# The helix-and-strand face of a ribonuclease H-like protein

The binder covers a face of the target where several helices lie beside the edge of a β-sheet, with loop residues at the rim. The target is a 14.7 kDa bacterial ribonuclease H-like protein, and the binder is a nanobody of 114 residues that meets it through its three variable loops, CDR1 to CDR3. All structures and binding effects described here are computed, not measured, and may be mistaken.

Target sequence: MTLTIHIDGAARGNPGPAAFAAVFLQDGQLLLEEKQFVGKTTNNVAEYLALLHALRRAAQMGARRLHIFSDSELLVRQMTGVYQVRDPKLRQLYEQAQELVRQFEEVRLTHVPRKQNRQADKLCNQALDEAERLGLTDHHPS

Starting nanobody: QVQLVESGGGLVQVGGSLRLSCVVSGSLFSVLEAGWYRQAPGKRREMVADIGDDGDTDYAGSVKGRFTISRDNAKKTSYLQMNNVKPEDTGVYYCRLGAPNLYWGQGTQVTVSS

This is the structural model for those sequences.
């Protein structure tokens, strides 16, 4: 089983209310769309949480080969060994992601412009809008 | 795989003190907000205290000045120090990691007696 996955992570503030999204396709057909508000964190952490979620979900779906698209150049370059991971918080997420990647026959990570990642971006914004509407984005929800 | 295990609950006299601990497995503890909620019998679960990964804290008005939340990222543990406890503090205390609908512990009972 081969999956195409578009991921996105977003924060409103750095740090601020954050969410991730993942869109799963097989042979051009939509299989699953997921979004999750995660609370207060940074944009880069949210991007890595999206990747970790996508890898774990893909394993649960029985996928062996993945092509993952992200609009985070930092995440893609760190995961492909082009950039060092210096931030201790990102390094621990990076190490988890690398461990999960080794469980697949193949994982390709490709950077794309935001315009080519619109559905994942839309799902992130939906999760953040919903969290705000429900009062989940403040420290003292009414 | 994230698991949260509360400990330190039990019986405490009015005006007494109790310290709750929440040990978190996995690597997400240091990157997410931690918190404590409680649920009294017949009531909804309510926020008690939150602490950001940067150490910034927030408290429910009913516990401000009496309870203190802290975290130790090296031990993957959050703590709730409960001082000057009142009968209305009785309930099941749940630790939380991340957004309120993301990760929860199983809960630990706190009973305040006169």
């Amino acid at each position: 089983m081969t999956l195409t996955i578009h991921i996105d992570g977003a924060a409103r503030g750095n740090p601020g209310p954050a969410a991730f999204a993942a869109v799963f396709l097989q042979d051009g057909q939509l299989l699953l769309e997921e979004k999750q508000f995660v609370g207060k964190t940074t944009n880069n952490v949210a991007e890595y949480l999206a990747l970790l979620h996508a890898l774990r979900r893909a394993a649960q779906m029985g996928a062996r080969r993945l092509h993952i698209f992200s609009d985070s150049e930092l995440l893609v370059r760190q995961m492909t060994g082009v950039y060092q991971v210096r931030d201790p918080k990102l390094r621990q997420l990076y190490e988890q992601a690398q461990e999960l990647v080794r469980q697949f026959e193949e994982v390709r990570l490709t950077h794309v412009p935001r315009k080519q990642n619109r559905q994942a971006d839309k799902l992130c914004n939906q999760a953040l809008d919903e969290a705000e509407r429900l009062g989940l984005t403040d420290h003292h929800p009414s | 795989q994230v698991q949260l295990v509360e400990s330190g609950g039990g019986l405490v006299q009015v005006g007494g003190s109790l310290r709750l601990s929440c040990v978190v497995s996995g690597s997400l503890f240091s990157v997410l907000e931690a918190g404590w909620y409680r649920q009294a019998p017949g009531k909804r679960r309510e926020m008690v205290a939150d602490i950001g990964d940067d150490g910034d804290t927030d408290y429910a008005g009913s516990v401000k000045g009496r309870f203190t939340i802290s975290r130790d990222n090296a031990k993957k543990t959050s703590y709730l120090q409960m001082n000057n406890v009142k009968p209305e503090d009785t309930g099941v205390y749940y630790c939380r990691l991340g957004a309120p609908n993301l990760y929860w512990g199983q809960g630990t009972q706190v009973t305040v007696s006169s």

Residues are numbered sequentially along each chain. The helices contribute V45, L49, L52, R56, K89, Q92, L93 and Q96 to the site, the strands F20 and Q36 to T41, and the loops L136 and H140. In the starting design, CDR1 lies mainly over the helices, CDR2 reaches K89 and H140, and CDR3 runs along the strands. Each variant below is compared with the incumbent, the best design so far.

## CDR2, CDR3 and the target's strands

The first variant combines D53Q in CDR2 with L102Y in CDR3. In the starting design, D53 forms a salt bridge with the target's K89, and L102 lies against Q36 and V38. Predicted binding is stronger, so both substitutions are carried forward. Q53 now hydrogen-bonds through its side chain to the backbone of K40, while Y102 covers F20 as well as Q36 and V38. The larger aromatic ring probably buries more of the strand surface, although the two changes are not separated.

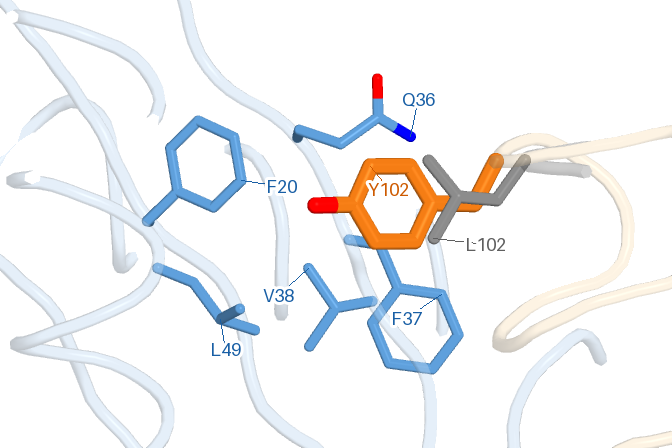
Close-up of L102Y, with the old side chain in gray, the new one in orange and target residues F20, Q36, F37, V38 and L49 in blue. Throughout, dashed lines are the polar contacts of just the one model drawn; the text follows the consensus of the predictions, so the two can differ.

The next variant carries L32A alone. L32, in CDR1, rests against the target's V38. The substitution is predicted to destabilize the complex strongly, and the incumbent stays. No reliable placement emerges for the variant, so its new contacts cannot be read. Alanine is probably too small to fill leucine's place beside V38.

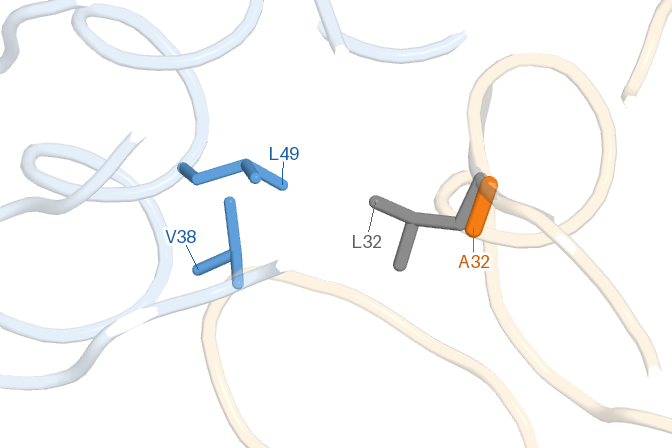
Close-up of L32A, laid onto the earlier design's pose, with target residues V38 and L49.

## CDR1 over the helices, CDR2 by the H140 loop

S27Y in CDR1 is paired with Y59F in CDR2. S27 only grazes L52, Q92, L93 and Q96, and Y59 makes slight contact with H140. The pair is expected to help, and it joins the incumbent. Y27 lies against L52 and Q96, hydrogen-bonds to R56, and uses its backbone to hydrogen-bond to Q92. F59 gains a backbone hydrogen bond to H140. Tyrosine's size and mixed polarity plausibly suit this helical surface, but the share owed to each substitution is unknown.

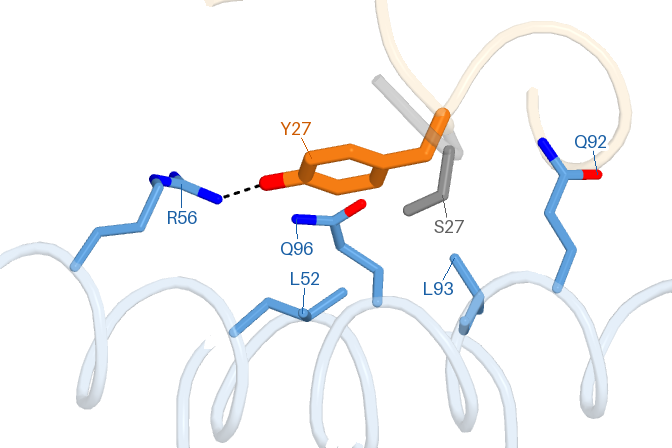
Close-up of S27Y, with target residues L52, R56, Q92, L93 and Q96.

Another variant joins D58L in CDR2 to Y102G in CDR3. D58 hydrogen-bonds to H140 and lies against it; Y102 covers Q36 and V38. Predicted binding is much weaker, and neither substitution is kept. The model does not settle on a pose. Glycine has no side chain with which to cover the strand residues, which may explain part of the loss, but the effect of D58L remains hidden.

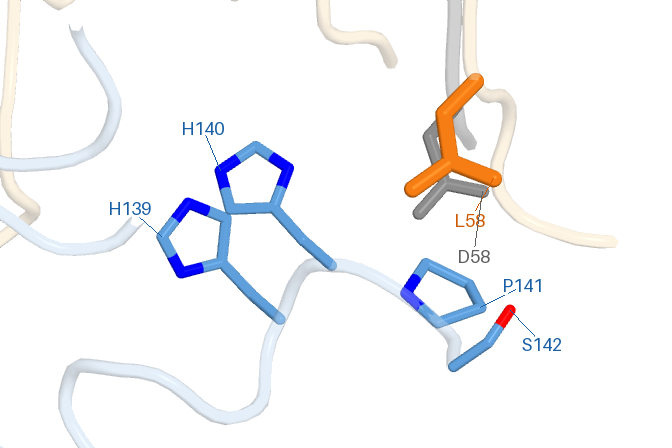
Close-up of D58L, with target residues H139, H140, P141 and S142.

V31Q is tried on its own. V31, in CDR1, nestles against V45, K89 and L93, and its backbone hydrogen-bonds to T41. The substitution is expected to hurt badly, leaving the incumbent in place. The variant has no dependable predicted pose. A likely reason is that glutamine's polar amide fits poorly beside the hydrophobic side chains of V45 and L93.

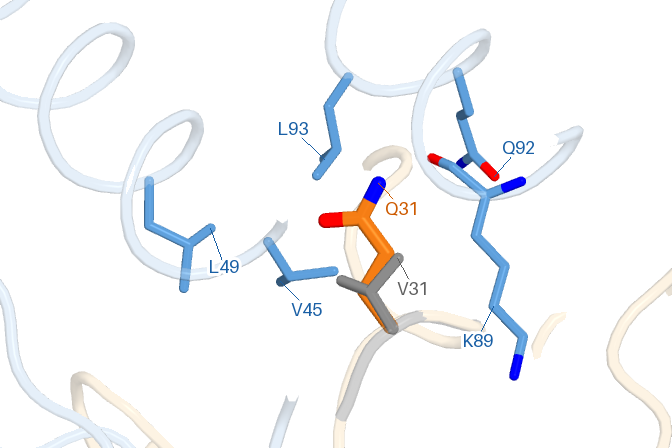
Close-up of V31Q, laid onto the earlier design's pose, with target residues V45, L49, K89, Q92 and L93.

The same position is then changed to histidine, in a variant that pairs V31H with E33N. V31 has the contacts just described, and the side chain of E33, also in CDR1, hydrogen-bonds to the backbone of K40. This pair, too, is predicted to destabilize the complex strongly, and the incumbent remains. Again the new contacts cannot be resolved. Histidine is another polar replacement for valine, so a poor fit at 31 is plausible, though E33N may contribute.

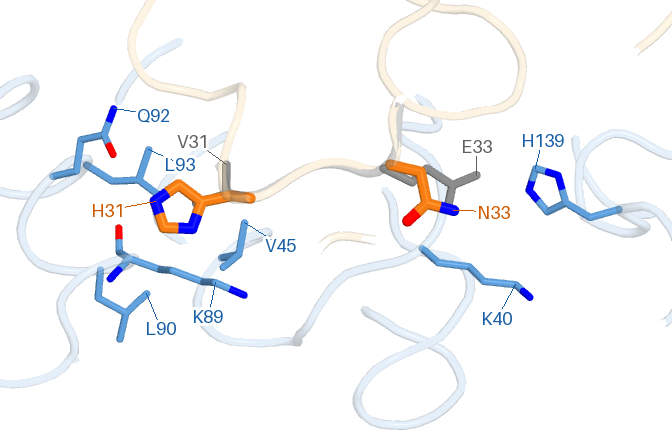
Close-up of V31H and E33N, laid onto the earlier design's pose, with target residues K40, V45, K89, L90, Q92, L93 and H139.

L28E changes a CDR1 residue that makes only light contact with L49 and L93. Predicted binding is stronger, and E28 enters the incumbent. The new side chain lies along L49 and L52 and forms a salt bridge with R56. V2 also moves against R56, while Y27 shifts from L52 towards Q92 and V31 loses its hydrogen bond to T41. The pairing of opposite charges at E28 and R56 is the likeliest source of the gain, since no other substitution is present.

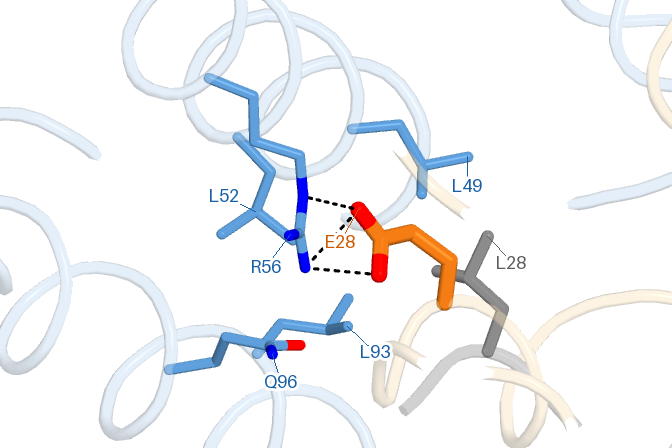
Close-up of L28E, with target residues L49, L52, R56, L93 and Q96.

## The H140 loop and the strand edge

D50Q in CDR2 and G98D in CDR3 are made together. D50 sits against H140, and G98 comes close to V38 without much contact. The combination is expected to hurt severely, and it is set aside. The variant's pose is too uncertain to interpret. One possibility is that a charged aspartate at 98 is unwelcome near hydrophobic V38, but D50Q could equally be responsible.

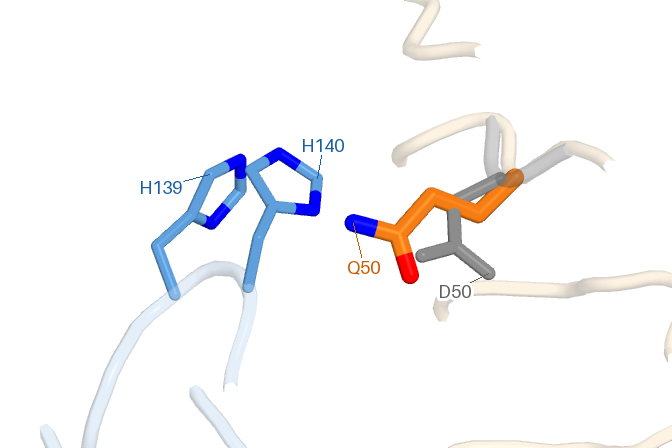
Close-up of D50Q, laid onto the earlier design's pose, with target residues H139 and H140.

The next pair is G26D in CDR1 and A99V in CDR3. G26 brushes R56 and Q96. A99 lies against F37 and V38, and its backbone hydrogen-bonds to that of V38. Predicted binding is far weaker, and the incumbent is unchanged. There is no trustworthy pose to compare. Valine's added bulk may crowd the close contact at 99, though the pair does not show which substitution does the harm.

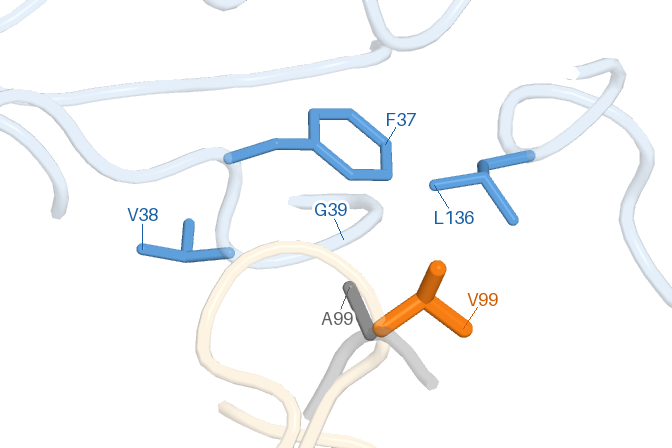
Close-up of A99V, laid onto the earlier design's pose, with target residues F37, V38, G39 and L136.

D58K returns to the CDR2 residue that hydrogen-bonds to H140 and lies against it. Alone, this substitution is predicted to stabilize the complex, and K58 is carried forward. Its side chain hydrogen-bonds to the backbone of H140, and the binder's Q1 gains a hydrogen bond to Q60. Lysine's length may help it reach the loop, but one hydrogen bond has largely replaced another here, so the contacts do not fully explain the gain.

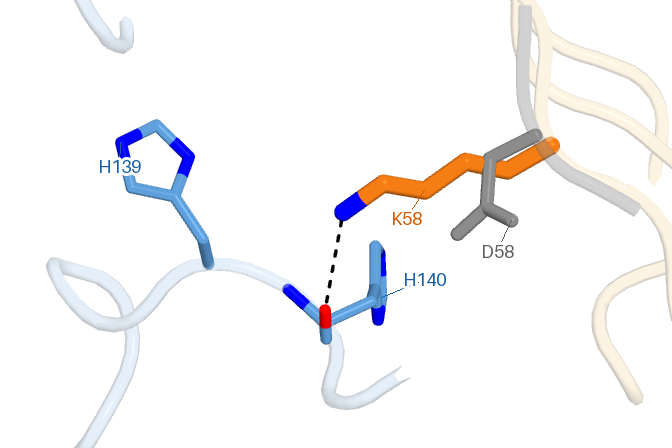
Close-up of D58K, with target residues H139 and H140.

## CDR1 and CDR3 across the site

G26L and N101S are combined next. G26 touches R56 and Q96 only lightly, while the backbone of N101, in CDR3, hydrogen-bonds to Q36. The variant is predicted to be much less stable in complex, so the incumbent stands. Its contacts cannot be assigned with confidence. Leucine's bulk at 26 is one possible cause; the earlier contacts do not say which change matters more.

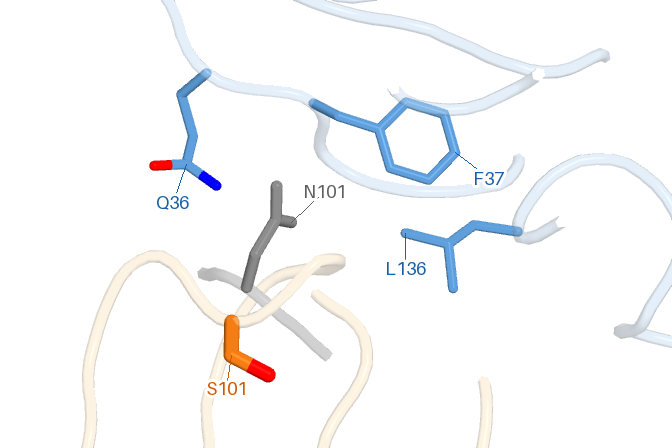
Close-up of N101S, with target residues Q36, F37 and L136.

Y27D and L32I both fall in CDR1. Y27 lies against Q92 and hydrogen-bonds through its backbone to Q96; L32 rests on V38. Together they are expected to hurt greatly, and neither is adopted. The prediction gives no firm view of the new interface. Aspartate lacks the aromatic ring that covers Q92, a plausible part of the loss, although L32I is not tested separately.

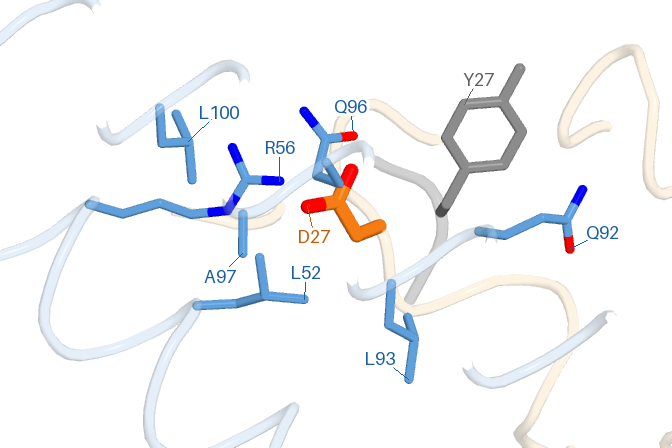
Close-up of Y27D, laid onto the earlier design's pose, with target residues L52, R56, Q92, L93, Q96, A97 and L100.

S30N in CDR1 is paired with G52D in CDR2. S30 hydrogen-bonds to Q92, whereas G52 has no lasting contact with the target. Predicted binding is stronger, and both changes are retained. N30 keeps the hydrogen bond to Q92 and adds one from its backbone to K89. D52 still has no steady contact, and the binder's D54 loses its salt bridge with K89. Asparagine's polar side chain suits Q92, but the pair leaves the credit undivided.

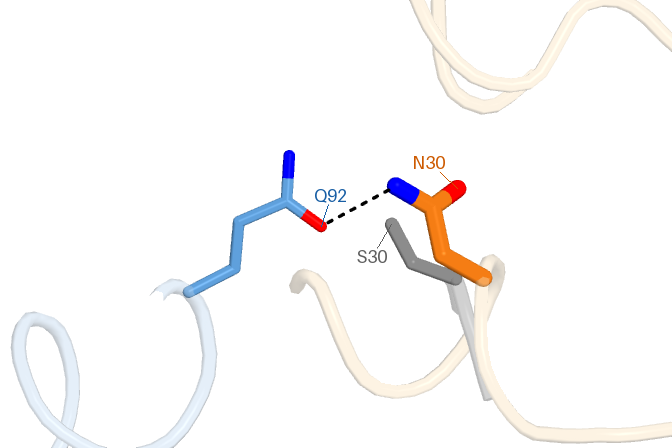
Close-up of S30N, with target residue Q92.

G26A tests a small side chain at a CDR1 position that only skims Q96. Predicted binding is essentially unchanged, and the incumbent keeps its glycine. A26 makes similarly light contact with R56 and Q96. So small an addition probably neither fills a gap nor creates a clash.

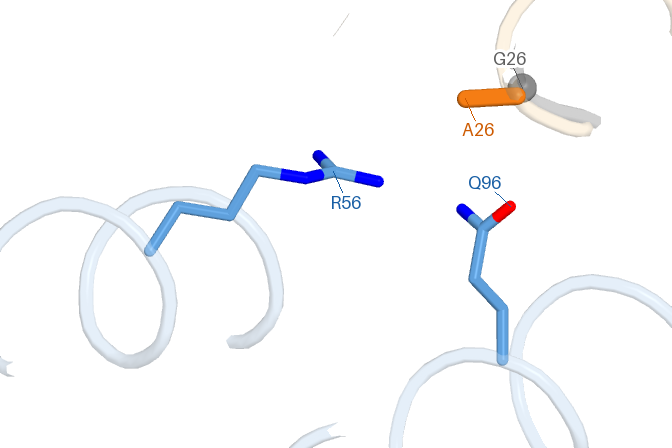
Close-up of G26A, with target residues R56 and Q96.

E28I in CDR1 is joined to Y102L in CDR3. E28 lies along L49 and L52, with a salt bridge to R56 and a hydrogen bond to Q96; Y102 covers F20, Q36 and V38. The pair is predicted to destabilize the complex strongly, and the incumbent is retained. I28 touches only L49, and L102 no longer reaches F20. A new salt bridge between D52 and K40 does not make up the difference. Isoleucine cannot pair with the charge on R56, a likely but not isolated cause.

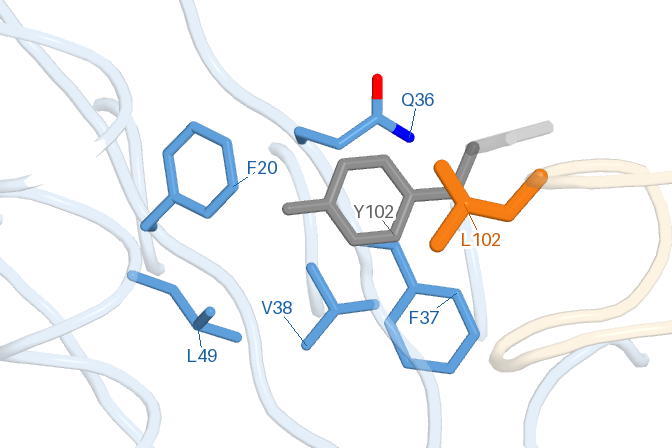
Close-up of Y102L, with target residues F20, Q36, F37, V38 and L49.

N30F in CDR1 accompanies K58S in CDR2. N30 hydrogen-bonds to Q92 and, through its backbone, to K89, while K58 lies against H140. Predicted binding is weaker, and the incumbent is kept. F30 rests on Q92 without either hydrogen bond, and S58 scarcely meets H140. Phenylalanine's nonpolar side chain cannot replace asparagine's hydrogen bond, though the shorter residue at 58 may also count.

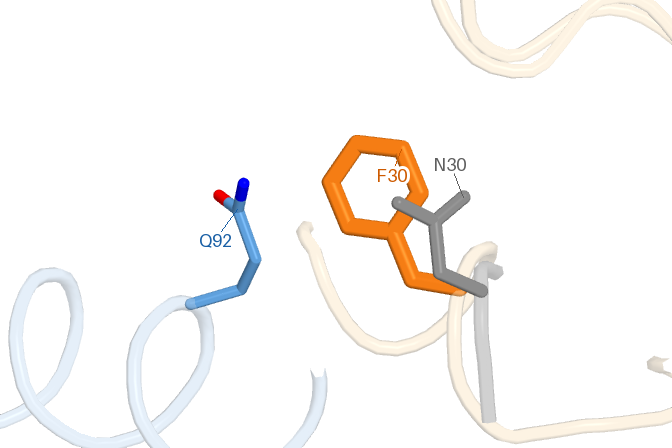
Close-up of N30F, with target residue Q92.

## The assembled interface

The best design is the incumbent formed by S30N and G52D, which also carries D53Q, L102Y, S27Y, Y59F, L28E and D58K. Its predicted binding is far stronger than that of the starting nanobody, and its modelled interface is confident.

Final nanobody: QVQLVESGGGLVQVGGSLRLSCVVSGYEFNVLEAGWYRQAPGKRREMVADIDQDGDTKFAGSVKGRFTISRDNAKKTSYLQMNNVKPEDTGVYYCRLGAPNYYWGQGTQVTVSS

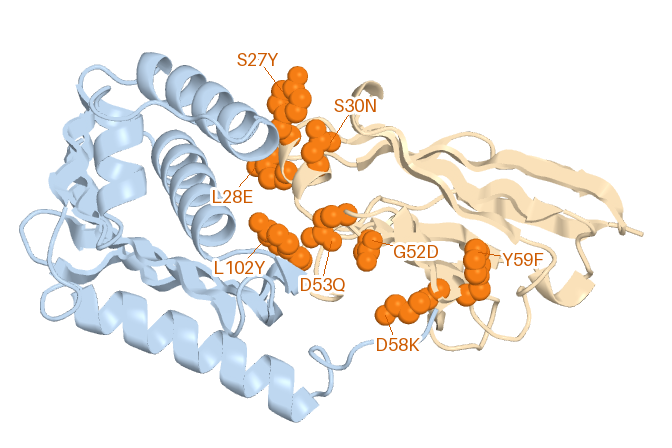
The whole final complex, with the target in pale blue, the binder in pale orange and the side chains that differ from the start as orange spheres.

## What this target wants from a binder

The predictions favor a CDR1 that matches the helices residue by residue. Position 31 calls for a compact hydrophobic side chain beside V45 and L93: glutamine alone is strongly disfavored, and histidine fares no better in a pair. Position 32 needs leucine's bulk against V38, since alanine alone is costly. At 28, glutamate is favored for its charge pairing with R56. Tyrosine at 27 and asparagine at 30 look suitable near Q92 and Q96, with less certainty because both arrived in pairs. Position 26 accepts alanine without benefit; larger or charged residues there appear only in losing pairs.

Along the strands, a broad aromatic residue at 102 is favored over leucine or glycine, although every test there included a second substitution. Small A99 and N101 are best left alone, again on paired evidence. Near H140, lysine at 58 is favored over aspartate, while serine and leucine appear only in weaker pairs. The main things to avoid are polar residues at 31, lost bulk at 32 and, more tentatively, loss of the acidic group at 28 or the aromatic ring at 102.